The target is a bacterial BrnT family toxin.

Target sequence: MGETVIHGRFEWDKEKEMLNMKKHGISFEEILPMFDDPLFWEREDFIHSSLDEIRYIGTAKVNGFAVIVSSYTERERIRIISARASTKEEERFYEQWCKQFYN

Starting nanobody, numbered sequentially along its chain: EVQLLESGGGEVQPGGSLRLSCAASGFSVFRSQMHWYRQAPGKQREWVSTISLSESTYYASSVKGRFTISRDNAKNTLYLQMSSLRAEDTAVYYCAKYDSSDPTTPPSIYWGQGTLVTVKP

Predicted complex (target, then binder):
């Protein structure tokens, strides 16, 4: 049973954050700016959603250079479950998306 | 299914105020990044304002200090409070959400029907 970290509108399990840092080199605290990217988008994660917990995948740029893909669910707060760097294909989607705003 | 319905438009004198509403269904405004856009006659749609998941707010330079984006989670409604209105603010106003339905495709912009704001000369 892990400690829940609370950070404004966001929360997460501290133990899961530590595992994410080991696996991906990314903390949940450091990716919070992704939720302020004006070009942020999300989708429902049908594969990992359940009847009582809908999961979402968000994509955004962090600190102007790193495209981050994060999974989260909504409770009272937004609960972060994982975060990783984008794949090359995901970066291409982000770049294609950005072009719609920079003619 | 994402649905957005704008309301609250109308005629107003210069310097006046209006509050626009965007009623949402099929998703929670509380957990979503939401946007306002506008389209003046003969012009391209232009971005006006954004409210992020973290509650940060952003504004186009032309409206900053005069417009305020907000939301009411209990009513699942996005708002745009407009004040100090000018003739150049005359436009159809749209709320918008950026979403993808498929992990293999880029996202889309989901739009409402729009609500007309007319600021008399």
């Amino acid at each position: 049973m892990g400690e829940t970290v609370i950070h404004g509108r966001f929360e997460w399990d501290k133990e899961k954050e530590m595992l994410n840092m080991k696996k991906h080199g990314i903390s949940f605290e450091e990716i919070l700016p992704m939720f302020d990217d004006p070009l942020f988008w999300e989708r429902e994660d049908f594969i990992h959603s359940s009847l009582d917990e809908i999961r979402y995948i968000g994509t955004a740029k962090v600190n102007g250079f790193a495209v981050i893909v994060s999974s989260y669910t909504e409770r009272e707060r937004i609960r972060i479950i994982s975060a990783r760097a984008s794949t090359k294909e995901e970066e291409r989607f982000y770049e294609q998306w950005c072009k719609q705003f920079y003619n | 299914e994402v649905q957005l319905l704008e309301s609250g438009g109308g005629e107003v004198q210069p310097g006046g105020s209006l509050r626009l509403s965007c009623a949402a269904s099929g998703f929670s405004v509380f957990r979503s990044q939401m946007h306002w856009y506008r389209q003046a006659p003969g012009k391209q749609r232009e971005w006006v304002s954004t409210i992020s998941l973290s509650e940060s707010t952003y504004y186009a330079s032309s409206v900053k200090g005069r417009f305020t984006i907000s939301r009411d989670n209990a009513k699942n409604t996005l708002y745009l409070q407009m004040s100090s209105l000018r003739a150049e603010d005359t436009a159809v106003y749209y709320c918008a959400k950026y979403d993808s339905s498929d992990p293999t495709t880029p996202p889309s912009i989901y739009w409402g029907q729009g609500t007309l704001v007319t600021v008399k000369p």

Every structure and binding outcome here comes from computation, with no experimental measurement behind it.

What does D99P, in the binder's CDR3 loop, do to the starting design?

Prediction: Computed binding goes down sharply. The binder's Asp99 sits near another negative charge, the target's Glu42, yet with proline the model cannot place the nanobody reliably. Proline's restricted backbone may distort the loop where neighbouring Ser100 hydrogen-bonds to a target strand, outweighing any relief from repulsion.

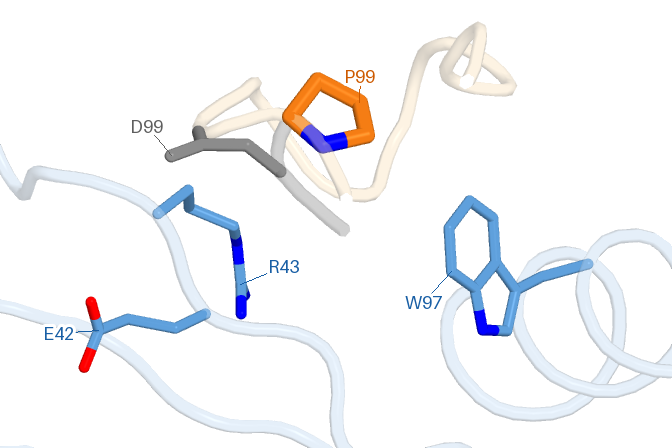
D99P near target Glu42, Arg43 and Trp97, with the old side chain gray, the new one orange and target residues blue. The close-ups each come from a single predicted structure, whose polar contacts are dashed; the description keeps to bonds found in a majority of the models.

What about I109G, farther along CDR3?

Prediction: The predicted affinity decreases steeply. The binder's Ile109 rests against Trp97 and Phe101 on a target helix. Glycine has no side chain to cover those aromatic rings, which probably explains why no convincing complex forms.

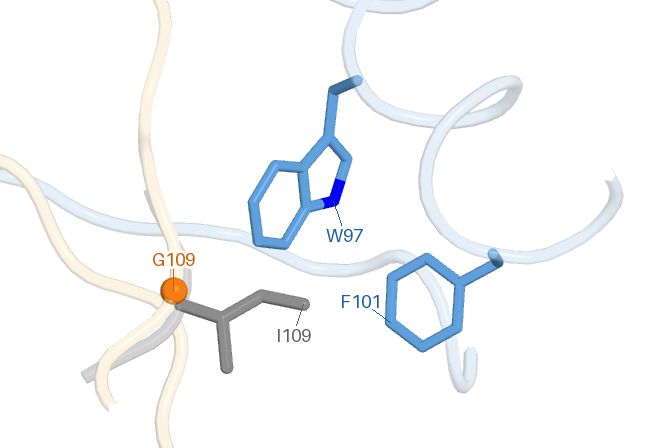
I109G beside target Trp97 and Phe101.

How does the starting design respond to D99N?

Prediction: Computed binding goes up, and this mutant becomes the best design so far. The binder's Asn99 only grazes target Trp41, Glu42 and Arg43, and its Arg31 loses a salt bridge to Glu42 in this model. The likely benefit is the removal of repulsion: asparagine keeps aspartate's approximate shape without its charge.

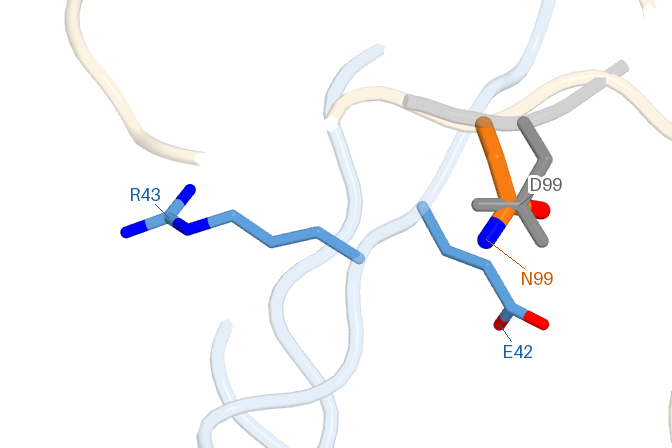
D99N next to target Glu42 and Arg43.

With Asn99 carried forward, what comes of S54M in CDR2 plus D102G in CDR3?

Prediction: The predicted affinity increases, and both edits are kept. Binder position 54 trades a hydrogen bond to target Asp36 for broader packing, reaching Phe35 and Asp36 as well as Phe10. Nearby, the binder's Leu53 gains a backbone hydrogen bond with Phe35, and its Ser52 and Tyr58 add contacts with Asp36. Binder position 102 only brushes target Arg43 either way. Neither edit can be credited alone.

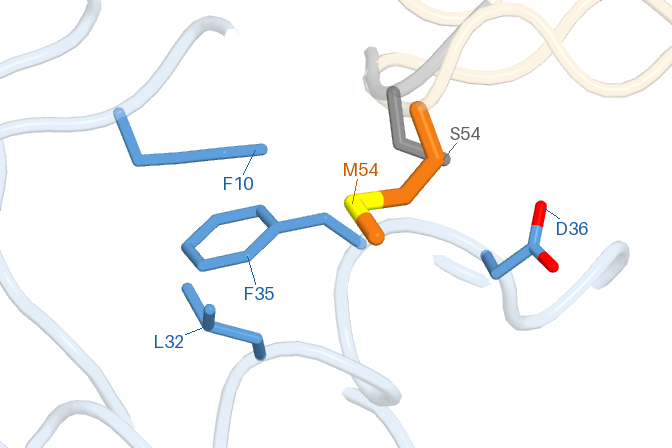
S54M among target Phe10, Leu32, Phe35 and Asp36.

What happens when Y58R and S108D add charges to CDR2 and CDR3?

Prediction: Computed binding stays about level, so neither edit is adopted. The binder's Arg58 keeps tyrosine's hydrogen bond to the backbone of target Asp36, forms a salt bridge with its side chain and leans on Pro38. Binder position 108 remains at the fringe of target Trp97. The salt bridge may simply be worth about as much as the hydrogen bond it replaces.

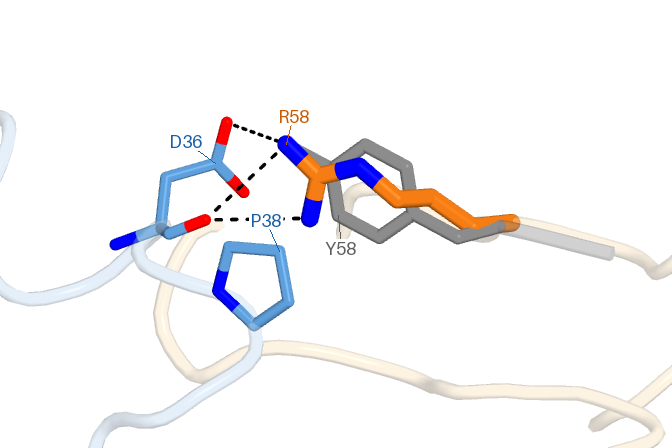
Y58R alongside target Asp36 and Pro38.

How do L53I in CDR2 and N99Q in CDR3 fare together?

Prediction: The predicted affinity is essentially unchanged, and the best design so far stands. The binder's Ile53 retains leucine's backbone hydrogen bonds and its contacts with target Phe35 and Phe40, while exchanging Ile78 for Phe10. Its Gln99, like asparagine, is neutral and hardly meets the target. Similar chemistry seems to be tolerated, although binder Gln33 loses a hydrogen bond to target Asp37.

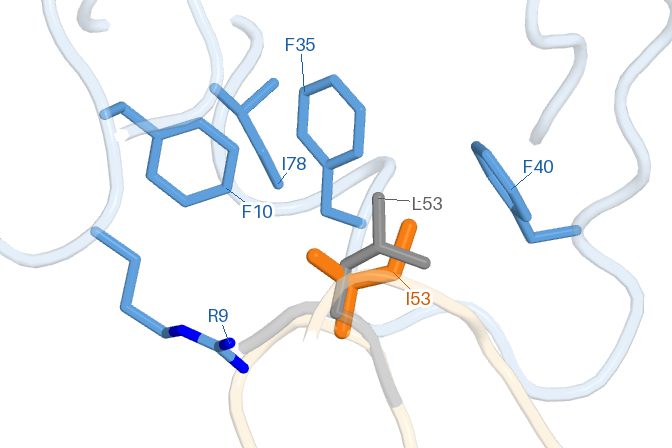
L53I among target Arg9, Phe10, Phe35, Phe40 and Ile78.

What follows from S28R in CDR1 with Y98H in CDR3?

Prediction: Computed binding goes down a long way. The binder's Tyr98 lies against target Leu39, Trp41, Trp97 and Phe101 and pairs its backbone with Glu42. Histidine loses Leu39 and that backbone bond, while binder Ile109 slips off Phe101. Binder position 28 scarcely reaches target Glu74 before or after, so the smaller, more polar ring is the likelier cause, though it is not tested alone.

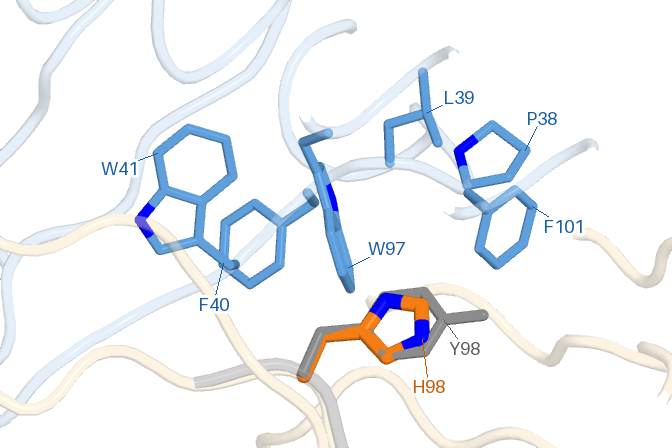
Y98H with target Leu39, Trp41, Trp97 and Phe101.

And if two binder rings are enlarged, through F30W in CDR1 and Y98W?

Prediction: There is a large decrease in predicted affinity. The binder's Trp30 preserves phenylalanine's contacts with target Arg9, but its Trp98 loses target Trp41 and the backbone bond to Glu42. Contacts also shift elsewhere in CDR2 and CDR3, suggesting that the added bulk changes how the loops sit.

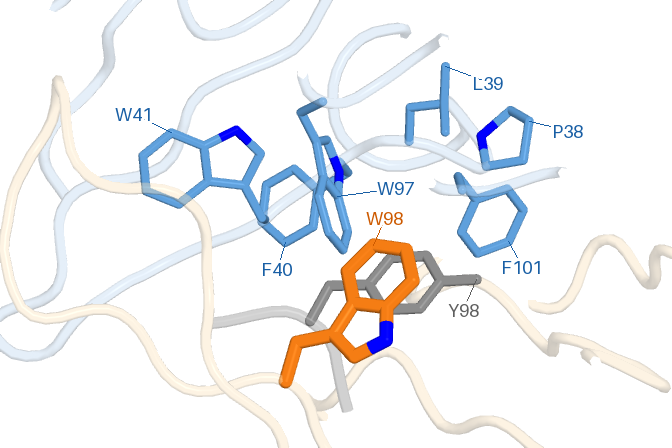
Y98W surrounded by target Leu39, Trp41, Trp97 and Phe101.

What is the effect of P107G and I109L, both in CDR3?

Prediction: Computed binding goes down heavily. In the best design so far, the binder's Pro107 covers target Trp41 and Trp97, and its Ile109 covers Trp97 and Phe101. The mutant has no dependable binding arrangement. Glycine removes both a packing surface and a backbone restraint, and leucine's different branching may add to the trouble.

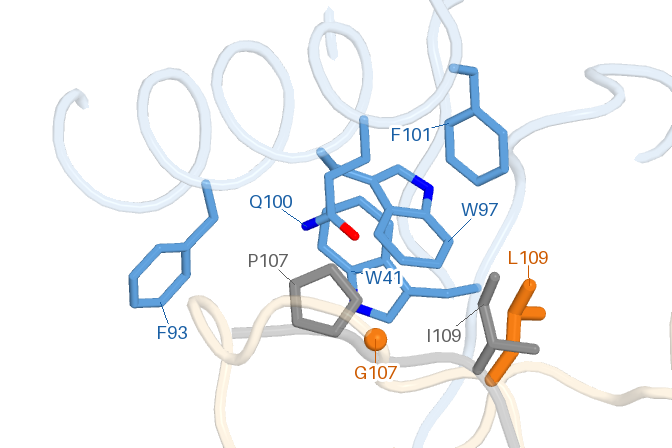
P107G and I109L laid onto the earlier design's pose, near target Trp41, Phe93, Trp97 and Phe101.

Where does pairing L53F with the CDR3 edit K97P lead?

Prediction: The predicted affinity decreases greatly, and the nanobody's placement becomes uncertain. The binder's Leu53 fits against target Phe35, Phe40 and Ile78, where a ring might be crowded. Proline cannot reproduce the salt bridge from binder Lys97 to target Glu42 and could also bend the loop. Either edit could be responsible.

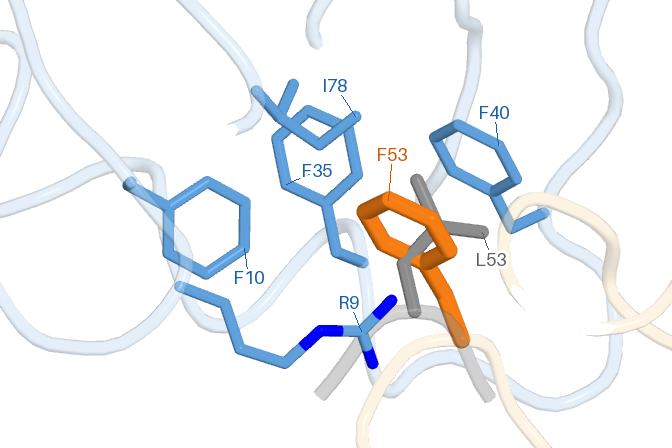
L53F beside target Phe10, Phe35, Phe40 and Ile78.

How does a mutant combining M54Y, G102E and P103W compare?

Prediction: Its computed binding goes down markedly, with no trustworthy structure to inspect. Beforehand, the binder's Met54 touches target Phe10, Phe35 and Asp36, and its Pro103 meets Arg43, which Gly102 only skims. Larger side chains may not fit, or CDR3 may need its glycine and proline to turn properly.

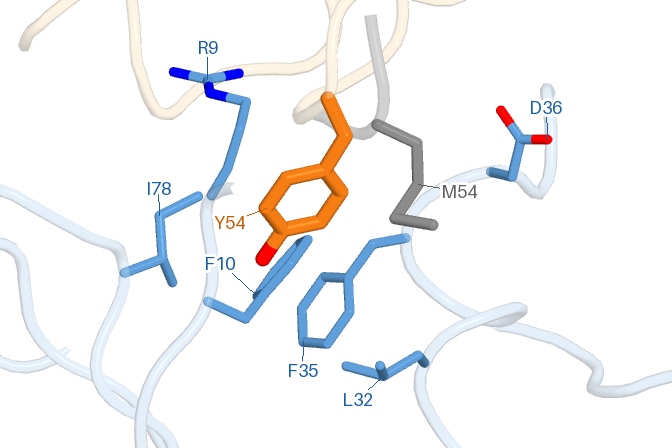
M54Y laid onto the earlier design's pose, near target Phe10, Phe35 and Asp36.

What if S52Y in CDR2 accompanies S108D?

Prediction: The predicted affinity decreases sharply, and the model settles on no clear complex. The binder's small Ser52 sits against target Asp36 and hydrogen-bonds to it. Since S108D is tolerated alongside Y58R, suspicion falls on the rigid tyrosine ring, which may lack room here.

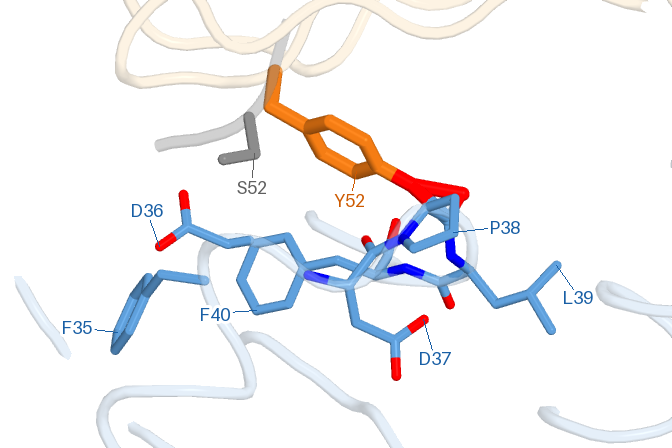
S52Y near target Phe35, Asp36, Asp37 and Pro38.

What do Y58H and Y98L do together?

Prediction: Computed binding goes down substantially. The binder's His58 still bonds to the backbone of target Asp36, but its Leu98 retains only Trp41 and Trp97, giving up Leu39 and Phe101. Binder positions 97, 98 and 100 all lose their bonds to target Glu42. New contacts from binder His35 and Trp47 to Phe101 apparently cannot make up for this.

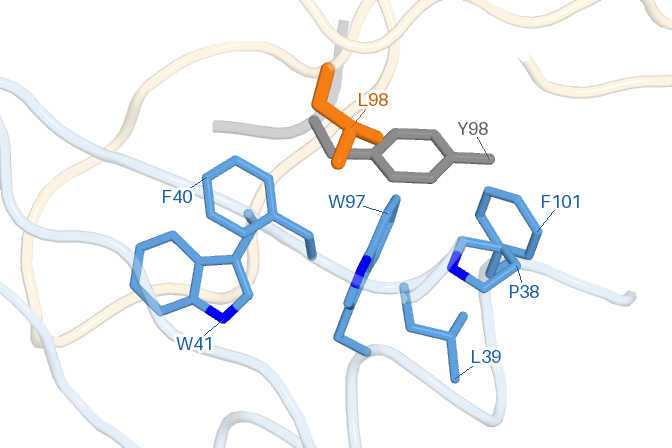
Y98L facing target Leu39, Trp41, Trp97 and Phe101.

How does Y98R behave on its own?

Prediction: A large decrease in predicted affinity follows, and no credible binding geometry emerges. This mutant isolates the binder's Tyr98. Arginine probably fails because it offers a flexible, charged chain to the largely nonpolar target patch of Leu39, Trp41, Trp97 and Phe101, where tyrosine fits closely.

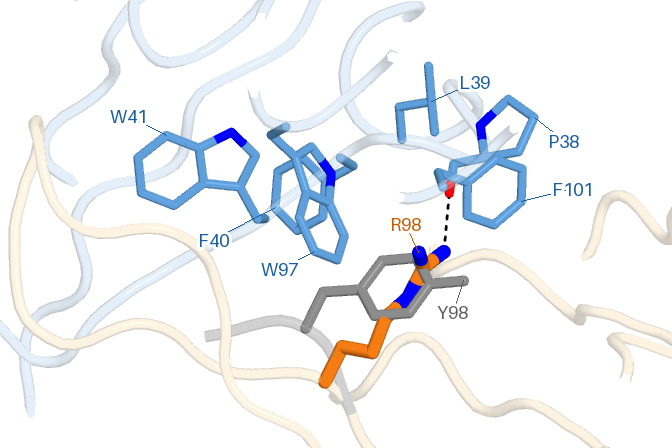
Y98R amid target Leu39, Trp41, Trp97 and Phe101.

What results from editing each binder loop, with F30Q, M54T and G102Q?

Prediction: Computed binding goes down severely, leaving the new contacts unknown. The binder's Phe30 lies along target Arg9, and its Met54 reaches target Phe10 and Phe35. More polar replacements plausibly weaken both patches, while glutamine at binder position 102 could restrict the loop. Their effects cannot be separated.

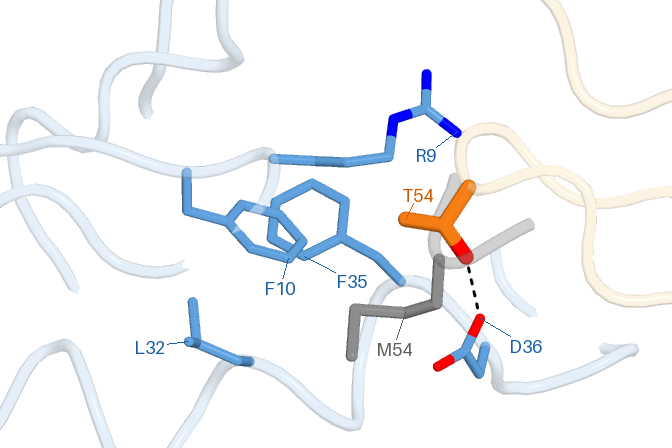
M54T close to target Phe10, Phe35 and Asp36.

What about the combination of S52L, Y98V and S100N?

Prediction: The predicted affinity decreases by a wide margin, and the complex cannot be modelled with confidence. Before the edits, binder Ser52 bonds to target Asp36, while binder Tyr98 and Ser100 pair with the backbone of Glu42. Valine is probably too short to replace tyrosine's packing, consistent with the other mutants at position 98, though its companion edits may contribute.

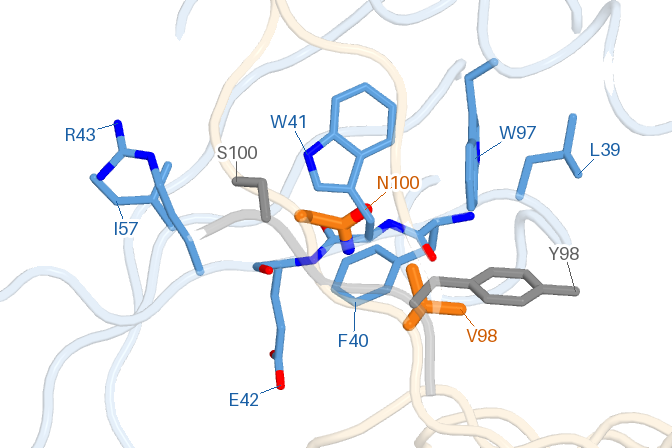
Y98V and S100N laid onto the earlier design's pose, near target Leu39, Trp41, Glu42 and Trp97.

How does the best design so far respond to R31S in CDR1, together with S52M and M54S?

Prediction: Computed binding goes up, and all three edits are kept. In this comparison, the binder's Arg31 starts with a salt bridge to target Glu42 and packing against Tyr56, Glu74 and Ile78. Ser31 instead hydrogen-bonds to Glu74, and binder Ser28, Phe30 and Ser32 gain contacts, perhaps because CDR1 can settle closer.

The binder's Met52 exchanges a hydrogen bond to target Asp36 for packing that extends to Pro38, while the restored Ser54 bonds to Asp36 again. Binder Leu53 and Tyr58 lose some contacts, and the gain belongs to the combination.

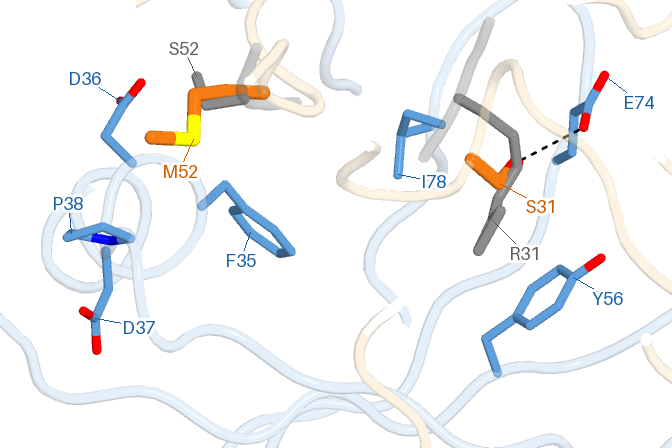
R31S and S52M with target Asp36, Pro38, Tyr56, Glu74 and Ile78.

This last mutant is the best overall. It differs from the start by R31S, S52M, D99N and D102G, with far higher predicted affinity and a confidently modelled interface.

Final sequence: EVQLLESGGGEVQPGGSLRLSCAASGFSVFSSQMHWYRQAPGKQREWVSTIMLSESTYYASSVKGRFTISRDNAKNTLYLQMSSLRAEDTAVYYCAKYNSSGPTTPPSIYWGQGTLVTVKP

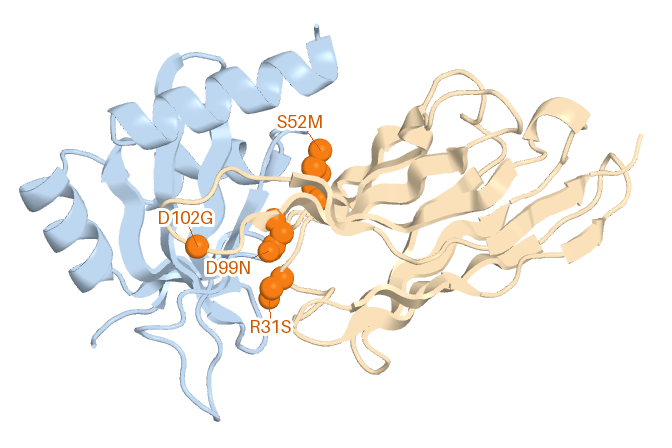
The final complex, with the target pale blue, the binder pale orange and side chains that differ from the start as orange spheres.

Against this target, the predictions favor a CDR3 that covers the aromatic surface of Trp41, Phe93, Trp97 and Phe101, using binder Tyr98, Pro106, Pro107 and Ile109. Tyrosine looks especially hard to replace, since every mutant lacking it at position 98 fares far worse. At target Glu42, they favor a positive binder Lys97, backbone pairing through positions 98 and 100, and a neutral amide at 99.

In the binder's CDR2, the favored pattern is an aliphatic side chain at 53 against target Phe35 and Phe40, with a serine at 52 or 54 to bond with Asp36. Flexible methionine is accommodated at either position when serine occupies the other. In CDR1, the best model keeps Phe30 against target Arg9 and uses small polar side chains to reach Glu74 and Glu42.

The predictions argue against a negative charge or proline at binder position 99, and against stripping the side chain from 109. Less certainly, because those edits come in combinations, they also disfavor proline at 97, glycine at 107 and aromatic rings at 52 to 54.